The target is phage baseplate assembly protein V from Photorhabdus heterorhabditis.

Target sequence: TLGLLPETEQVVPPVKELHVGIVEKYQRDSQSLGRIPVKIPALNLTNGTLFARLGKPYASHESGFCFYPEPGDEVIISFFDGDPRFPVILGSMHNPKNKAPLEPSEKNPVKTLVIKQGENQQAFIFDNKDQTLTLHSGKNKLSLQQDKDITLNSAKNLITQAQEIKIEAQKSLSAAGKSGVDIKGAKINLTQ

Starting binder sequence: GLSSEEIQKKVKKLIKKYKKAKKKDKYEYLLDIGLLAGEDLDYYKELRDKLVKILKNNFTKKEVQYLYIIATQYFHDKGIDAIPELSEIYLEVI

Structure prediction before any mutation:
Amino acid sequence: TLGLLPETEQVVPPVKELHVGIVEKYQRDSQSLGRIPVKIPALNLTNGTLFARLGKPYASHESGFCFYPEPGDEVIISFFDGDPRFPVILGSMHNPKNKAPLEPSEKNPVKTLVIKQGENQQAFIFDNKDQTLTLHSGKNKLSLQQDKDITLNSAKNLITQAQEIKIEAQKSLSAAGKSGVDIKGAKINLTQ
Amino acid sequence: GLSSEEIQKKVKKLIKKYKKAKKKDKYEYLLDIGLLAGEDLDYYKELRDKLVKILKNNFTKKEVQYLYIIATQYFHDKGIDAIPELSEIYLEVI
């Protein structure tokens, strides 16, 4: 099938209310729809699992958002046509156990996408206090400050490979290596 | 395939286990009863009033609404054709 909702006869009033679900340990979806196992915390049942499809901002052929919730995450559940057979997750929520990386504030100057696991952090940060866009993985960082500096910092090696590399400065170009600078090529032209 | 008599015997045993179980575990037995009885729709229709009473005596209307949602998907995933009949039992309680 093309994934369209089947035509159904409703023998019960539609399930129109939003519901809270808690994501459970992942298991294989018997219908291969990428469904997420969730429980309804209000029931407190040993075997009360629903398998819900994940609504995404963009999902196309081999393209889209793949941000699956973690076990324990709190999610918002609705149902296609109010049909209890076809639950869908509309989104996830932070809470006291799963706190957000940022809190809302009066000026609200920072927006971010953060993935953190213990001490490991990867982030994409829009910061309008300093008008800076930052991408980092731990200490490795690429920063773009609006109409000012672009900075690339590496905790270890910075490796650049291409068919052609062009570096030009309107004033000066400086290169330094404390342990040395190696320059190799079939031709090395230094002109004034 | 189980005969109707085998299904009825197994369902009666499950109802006994259901009555002894703690509330949080009772639902598992109701799902098992639904799966077996769904293979014998004439018997399942005979159980209707008993199943309605079981749900009314052990769960609130709100709990039954959620149990209906879970059971409906569970049976659909297993290809059980008795979804409308199962729905009628839960809906009578709601």

However plausible they look, the structures and binding effects that follow are all computed predictions, not measurements.

## Mutant 1

When Y74K is applied, binding to the target is predicted to weaken. The binder's Tyr74, on helix 4, makes no lasting contact with the target, yet with lysine there the complex cannot be placed reliably. The contacts do not explain why, and we keep the starting design as our parent sequence.

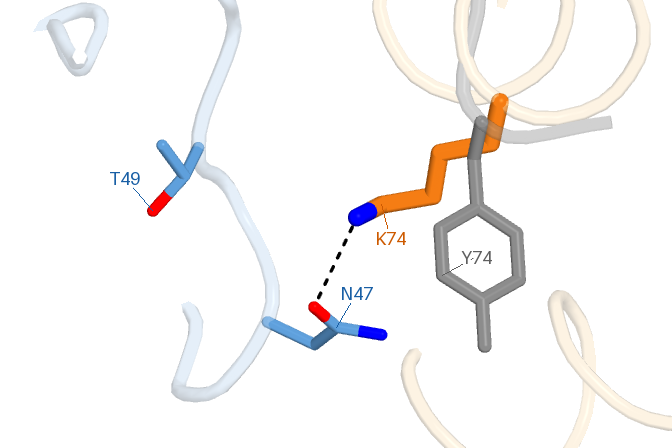
Y74K near the target's Asn47 and Thr49, with the old side chain in gray, the new one in orange and target residues in blue. In every panel, a dashed line is a polar contact in that particular model; the text follows the consensus of the predictions, so the two can differ.

## Mutant 2

For L31T+T72Q+H76A, the predicted effect on binding is unfavorable. The binder's Leu31 has no regular partner, but its Thr72 rests against the target's Pro84 and Arg85, and its His76 against Arg85 and Phe86. The mutant has no dependable binding position. Disturbing those loop contacts may be the cause, though we cannot single out one substitution.

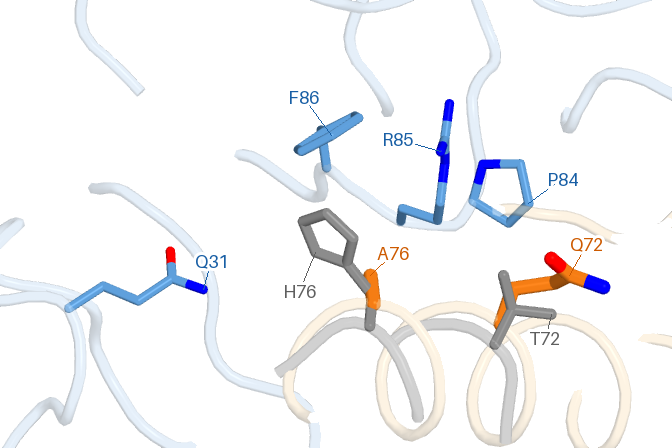
T72Q and H76A with the target's Gln31, Pro84, Arg85 and Phe86.

## Mutant 3

With E28D+Y74K+K78N present, the binder's hold is expected to tighten. On helix 2, Glu28 hydrogen-bonds to the target's Asn47, whereas the shorter Asp28 lies against the target's Leu45 and Thr46 and bonds to the latter's side chain and backbone. The binder's Lys74 now reaches the backbone of Asn47, while its position 78 stays out of contact.

The binder also shifts: its Gln65 gains a hydrogen bond to the target's Glu17, its Asp81 forms a salt bridge with Arg85, and its Asp25 releases Thr46. Since Y74K alone fared worse, lysine's value seems to depend on context. All three substitutions enter the parent sequence.

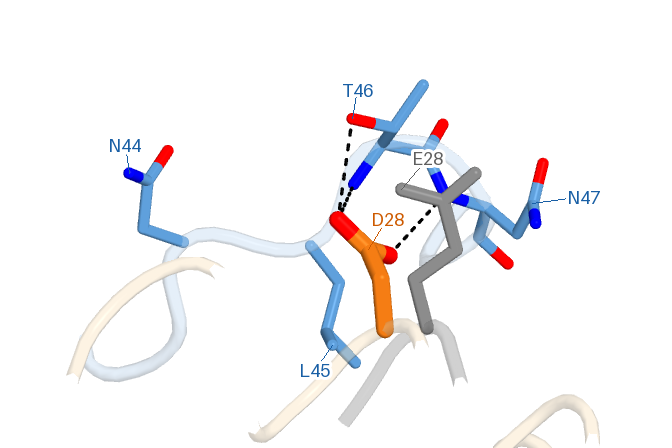
E28D beside target residues Asn44 through Asn47, with the old binder laid onto the new pose.

## Mutant 4

If we make E63K, the parent sequence remains the better predicted binder. Glutamate and lysine both lean on the target's Leu43 from helix 4. Elsewhere, the binder's Gln65 loses its bond to Glu17 and its Lys74 packs less against Asn47, although its Tyr68 picks up Val12. Reversing the charge may unsettle the helix's fit.

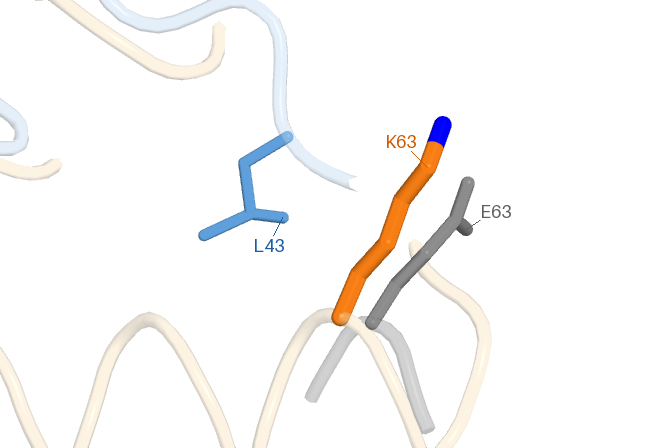
E63K next to the target's Leu43.

## Mutant 5

With T72Q+H76T+S87R, computed binding falls sharply, and no reliable complex emerges. The binder's Thr72 and His76, which cover the target's loop from Pro84 to Phe86, are again replaced together. On helix 5, Ser87, which only grazes the target's Val11 and Pro13, becomes a bulky, charged arginine. Any of these could contribute.

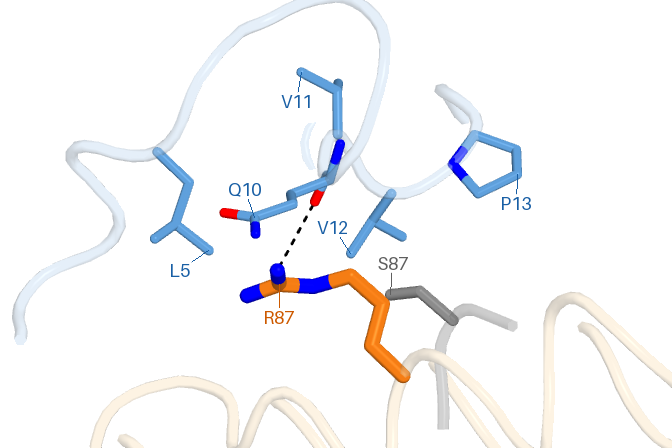
S87R with the target's Leu5, Gln10, Val11, Val12 and Pro13.

## Mutant 6

The binder bearing Y68F is predicted to perform much like the parent sequence. Its Tyr68 sits against the target's Pro13 and Pro84, and phenylalanine against Val12 and Pro13. One nonpolar contact replaces another, suggesting that the ring matters more than the hydroxyl here. We keep tyrosine.

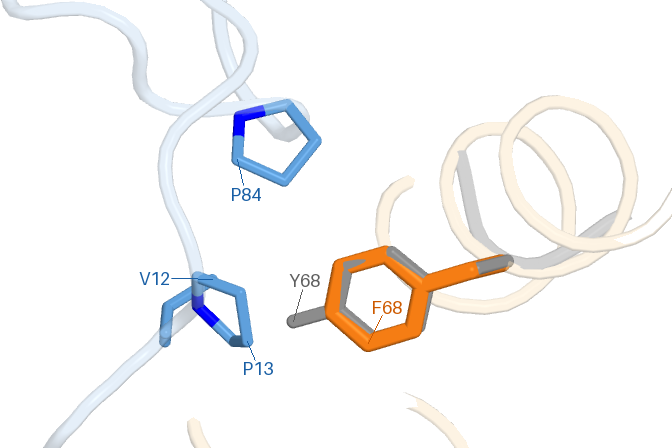
Y68F among the target's Val12, Pro13 and Pro84.

## Mutant 7

When Y27L is applied, the modelled interaction strengthens. Both side chains reach from helix 2 to the target's Leu45, and the smaller, purely nonpolar leucine may simply fit that neighbor better. The binder's Gln73 also gains packing against the target's Arg85, while its Asp81 loses a backbone hydrogen bond to that residue. Leu27 joins the parent sequence.

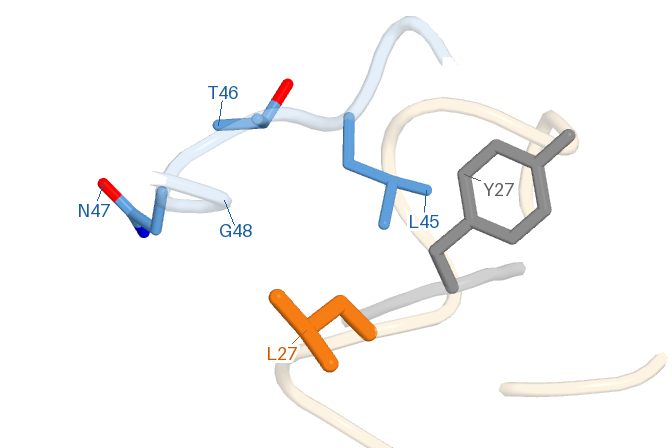
Y27L beside the target's Leu45, Thr46, Asn47 and Gly48, with the old binder laid onto the new pose.

## Mutant 8

For D28Q, the prediction for binding comes back neutral. By now the binder's Asp28 only brushes the target's Asn47. The longer glutamine lies against Leu45 and hydrogen-bonds to Thr46 and Asn47. The binder adds contacts elsewhere too, though its Glu63 leaves the target's Leu43. A richer set of contacts need not mean a better design, and the parent sequence stands.

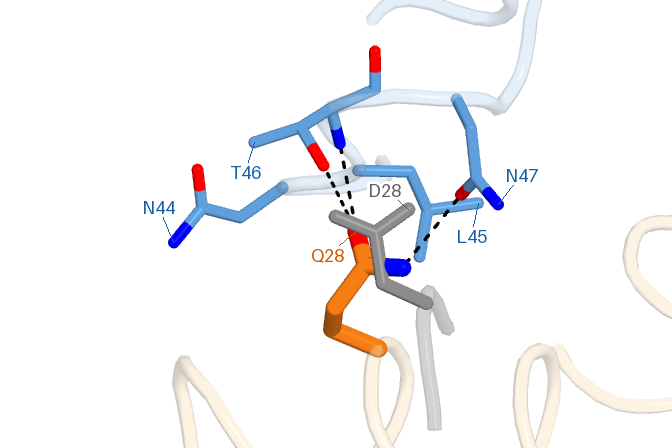
D28Q with target residues Asn44 through Asn47, the old binder overlaid on the new pose.

## Mutant 9

Provided D28Q+Q65L+G79K is present, the binder should, by prediction, hold more tightly. Its Gln28 again engages the target's Leu45, Thr46 and Asn47. Its Gln65 gives up the hydrogen bond to Glu17, becoming a leucine that lightly touches the target's Val15 and His19. Binder position 79, in a loop, has no lasting contact either way.

Because D28Q alone was neutral, the gain probably involves the other substitutions or the combination. We carry all three forward.

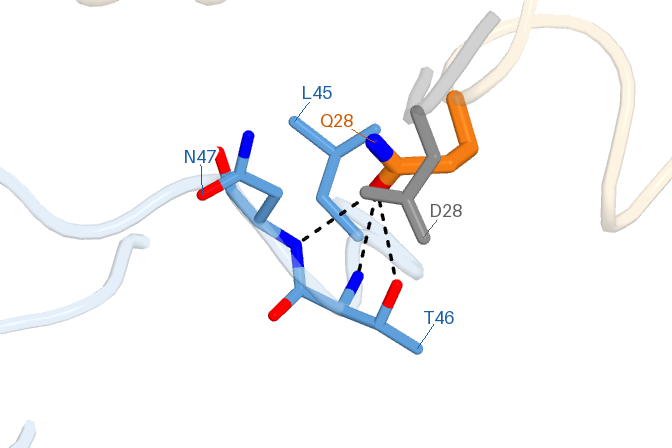
D28Q against the target's Leu45, Thr46 and Asn47, with the old binder laid onto the new pose.

## Mutant 10

If L31M+Q73M goes ahead, the parent sequence keeps the advantage in predicted binding. The binder's Met31 reaches the target's Leu45, where leucine only skimmed Asn47 and Gly48. But the binder's Gln73 nestles among the target's Leu50, Phe51, Arg85 and Pro87, hydrogen-bonding to the backbones of Phe51 and Arg85. Methionine cannot replace those bonds and retains only Leu50. The binder's His76 and Asp77 lose contacts as well, making position 73 the likelier cause.

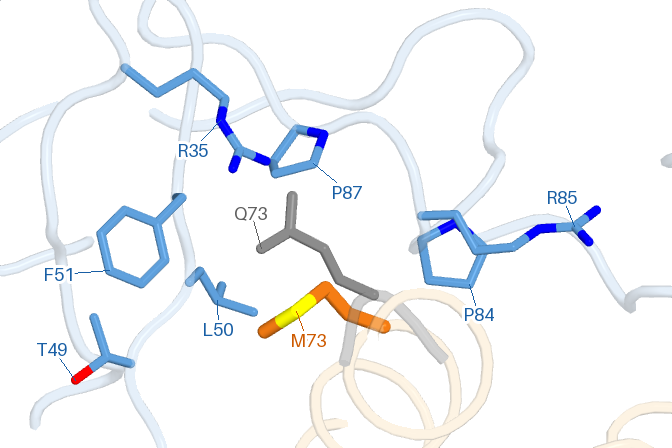
Q73M with target residues including Leu50, Phe51, Arg85 and Pro87.

## Mutant 11

With D77E, the calculated change in binding is a decrease. The binder's Asp77 forms a salt bridge with the target's Arg35, and also contacts its Gln31 through packing and a backbone hydrogen bond. Glutamate keeps the salt bridge but loses Gln31, and the binder's Gln73 packs less against Phe51. The charge is unchanged, so the extra length seems to be the problem.

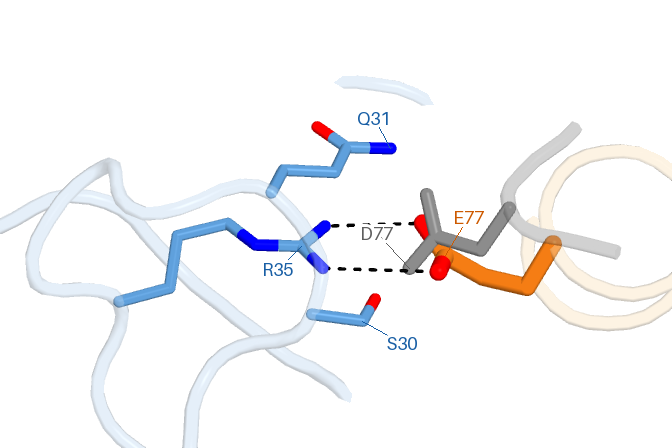
D77E near the target's Ser30, Gln31 and Arg35.

## Mutant 12

The binder bearing Q28E+L31Q+S87A is predicted to underperform the parent sequence. Glu28 only grazes the target's Thr46 and Asn47, where glutamine bonded to both, though the binder's new Gln31 finds the backbone of Asn47. Binder position 87 loses the target's Pro13 on becoming alanine, and the binder's Tyr68 and Tyr90 let go of it too. New bonds to Thr46 from the binder's Lys24 and Asp25 apparently do not compensate.

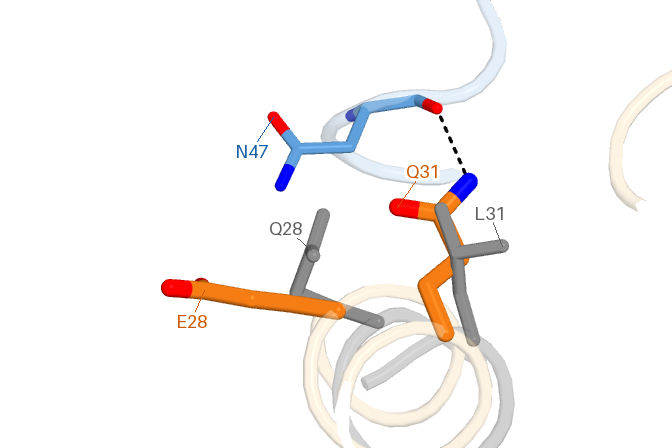
Q28E and L31Q beside the target's Asn47, with the old binder overlaid on the new pose.

## Mutant 13

When Y66Q+H76E is applied, binding is expected to weaken greatly. The binder's Tyr66 covers the target's His19, Ile40 and Leu43. Glutamine keeps the hydrogen bond to His19 but no longer packs against it. At binder position 76, glutamate gains a salt bridge to the target's Arg85 and loses Phe86, while the nearby Gln73 and Asp77 each drop a hydrogen bond. Removing both rings seems to cost more than the charge pair returns.

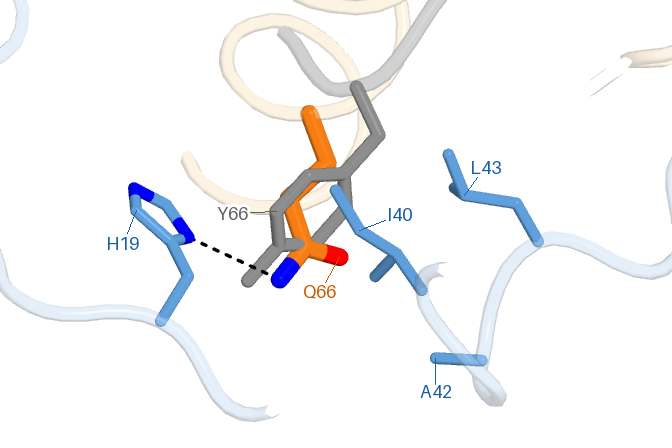
Y66Q with the target's His19, Ile40, Ala42 and Leu43.

## Mutant 14

For K24E+T72Y+L86F, the binding forecast is strongly unfavorable. Binder position 24 loses its backbone hydrogen bond to the target's Asn44, and binder position 86 stays out of contact. Tyr72 keeps threonine's partners and adds the target's Val12, but the binder's Gln73 loses Phe51 and its bond to Arg85, and its His76 loses Phe86. The large ring may crowd this stretch of helix, although it is not tested alone.

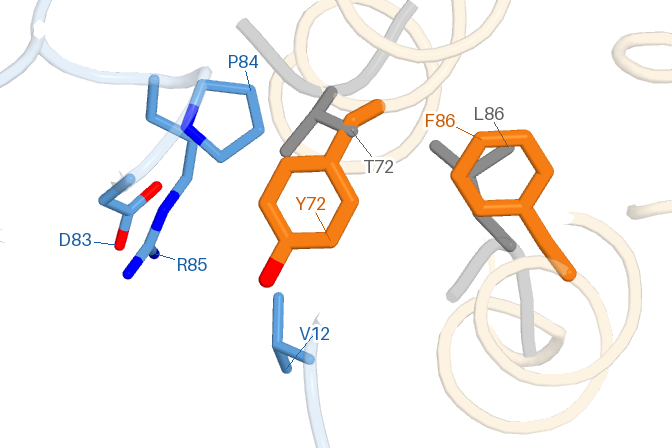
T72Y and L86F with the target's Val12, Asp83, Pro84 and Arg85.

## Mutant 15

With I69K+D77G+P84F present, the predicted hold loosens drastically, leaving no trustworthy arrangement of the complex. The binder's Ile69 sits among the target's Val15, Leu50, Phe79 and Pro84, an oily pocket that should suit a charge poorly. Glycine at 77 cannot pair with the target's Arg35, and the binder's own Pro84, which meets the target's Gln10, is replaced too. All three are plausible liabilities.

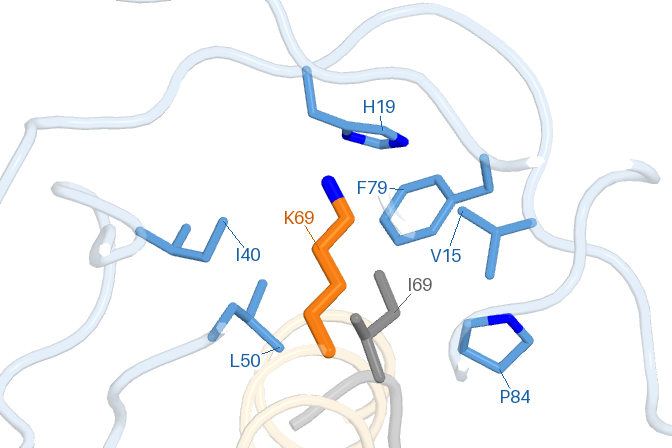
I69K among the target's Val15, His19, Ile40, Leu50, Phe79 and Pro84, with the mutant laid onto the earlier design's pose.

## Mutant 16

If we introduce E63A+I69W, the parent sequence is still computed to bind better. Ala63 scarcely reaches the target's Leu43, against which glutamate rested. Trp69 adds the target's His19 and Ile40 but leaves Leu50. The binder shifts, its Tyr66 loses His19, and its Tyr68 loses a hydrogen bond to the backbone of Pro13. Tryptophan may be too large for this pocket.

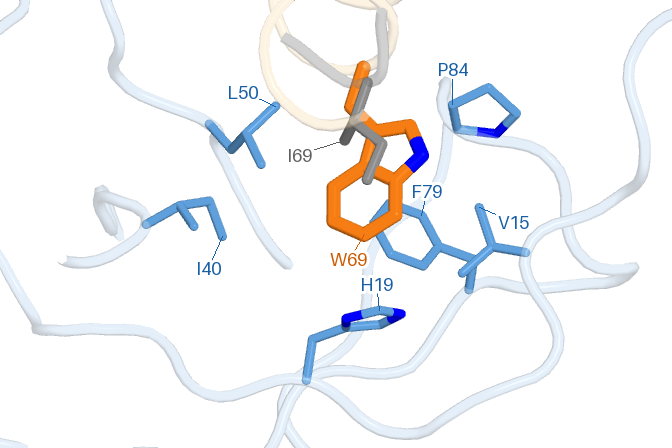
I69W with the target's Val15, His19, Ile40, Leu50, Phe79 and Pro84.

## Mutant 17

With L51I+I94Q, predicted binding increases. Neither binder position, 51 in helix 3 or 94 at the chain's end, makes a lasting target contact before or after. On helix 2, however, Leu27 now sits against the target's Leu43 and Leu45, and Leu31 against Leu45. The effect appears indirect, and the contacts do not reveal which substitution produces it. We keep both.

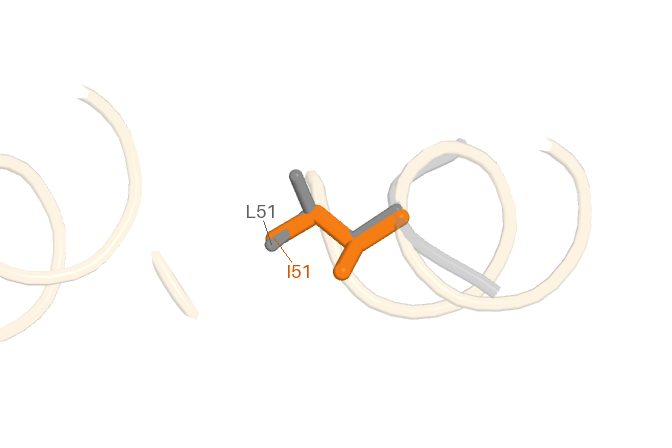
L51I, with no target residue close enough to be drawn.

## What the target asks for

That last mutant is the best design overall, with a confidently modelled interface and far better predicted binding than the start. It carries Y27L+E28Q+L51I+Q65L+Y74K+K78N+G79K+I94Q.

Final binder sequence: GLSSEEIQKKVKKLIKKYKKAKKKDKLQYLLDIGLLAGEDLDYYKELRDKIVKILKNNFTKKEVLYLYIIATQKFHDNKIDAIPELSEIYLEVQ

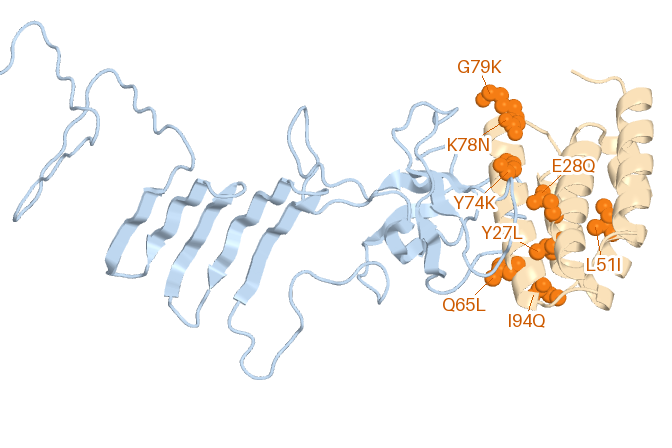
The final complex, with the target in pale blue, the binder in pale orange and side chains that differ from the start as orange spheres.

The predictions favor keeping the core of the binder's helix 4 intact. That means a medium-sized nonpolar Ile69 in the target's Val15, Leu50 and Phe79 pocket, and Gln73 bonding to the backbones of the target's Phe51 and Arg85. Around them, they favor rings at binder positions 66, 68 and 76, facing the target's His19, Pro13 and Phe86 respectively, a compact Thr72, and a short, acidic Asp77 opposite the target's Arg35.

On helix 2, they favor leucine at 27 against the target's Leu43 and Leu45. The best design also has a polar Gln28 bonding to the target's Thr46 and Asn47, supported by the binder's Lys74, although neither is an improvement when introduced alone.

They disfavor lysine at binder position 63 and a longer acid at 77. From mutants with several substitutions, and so less certainly, they also argue against charge or bulk at 69, larger side chains at 72, losing the amide at 73, and giving up the rings at 66 and 76.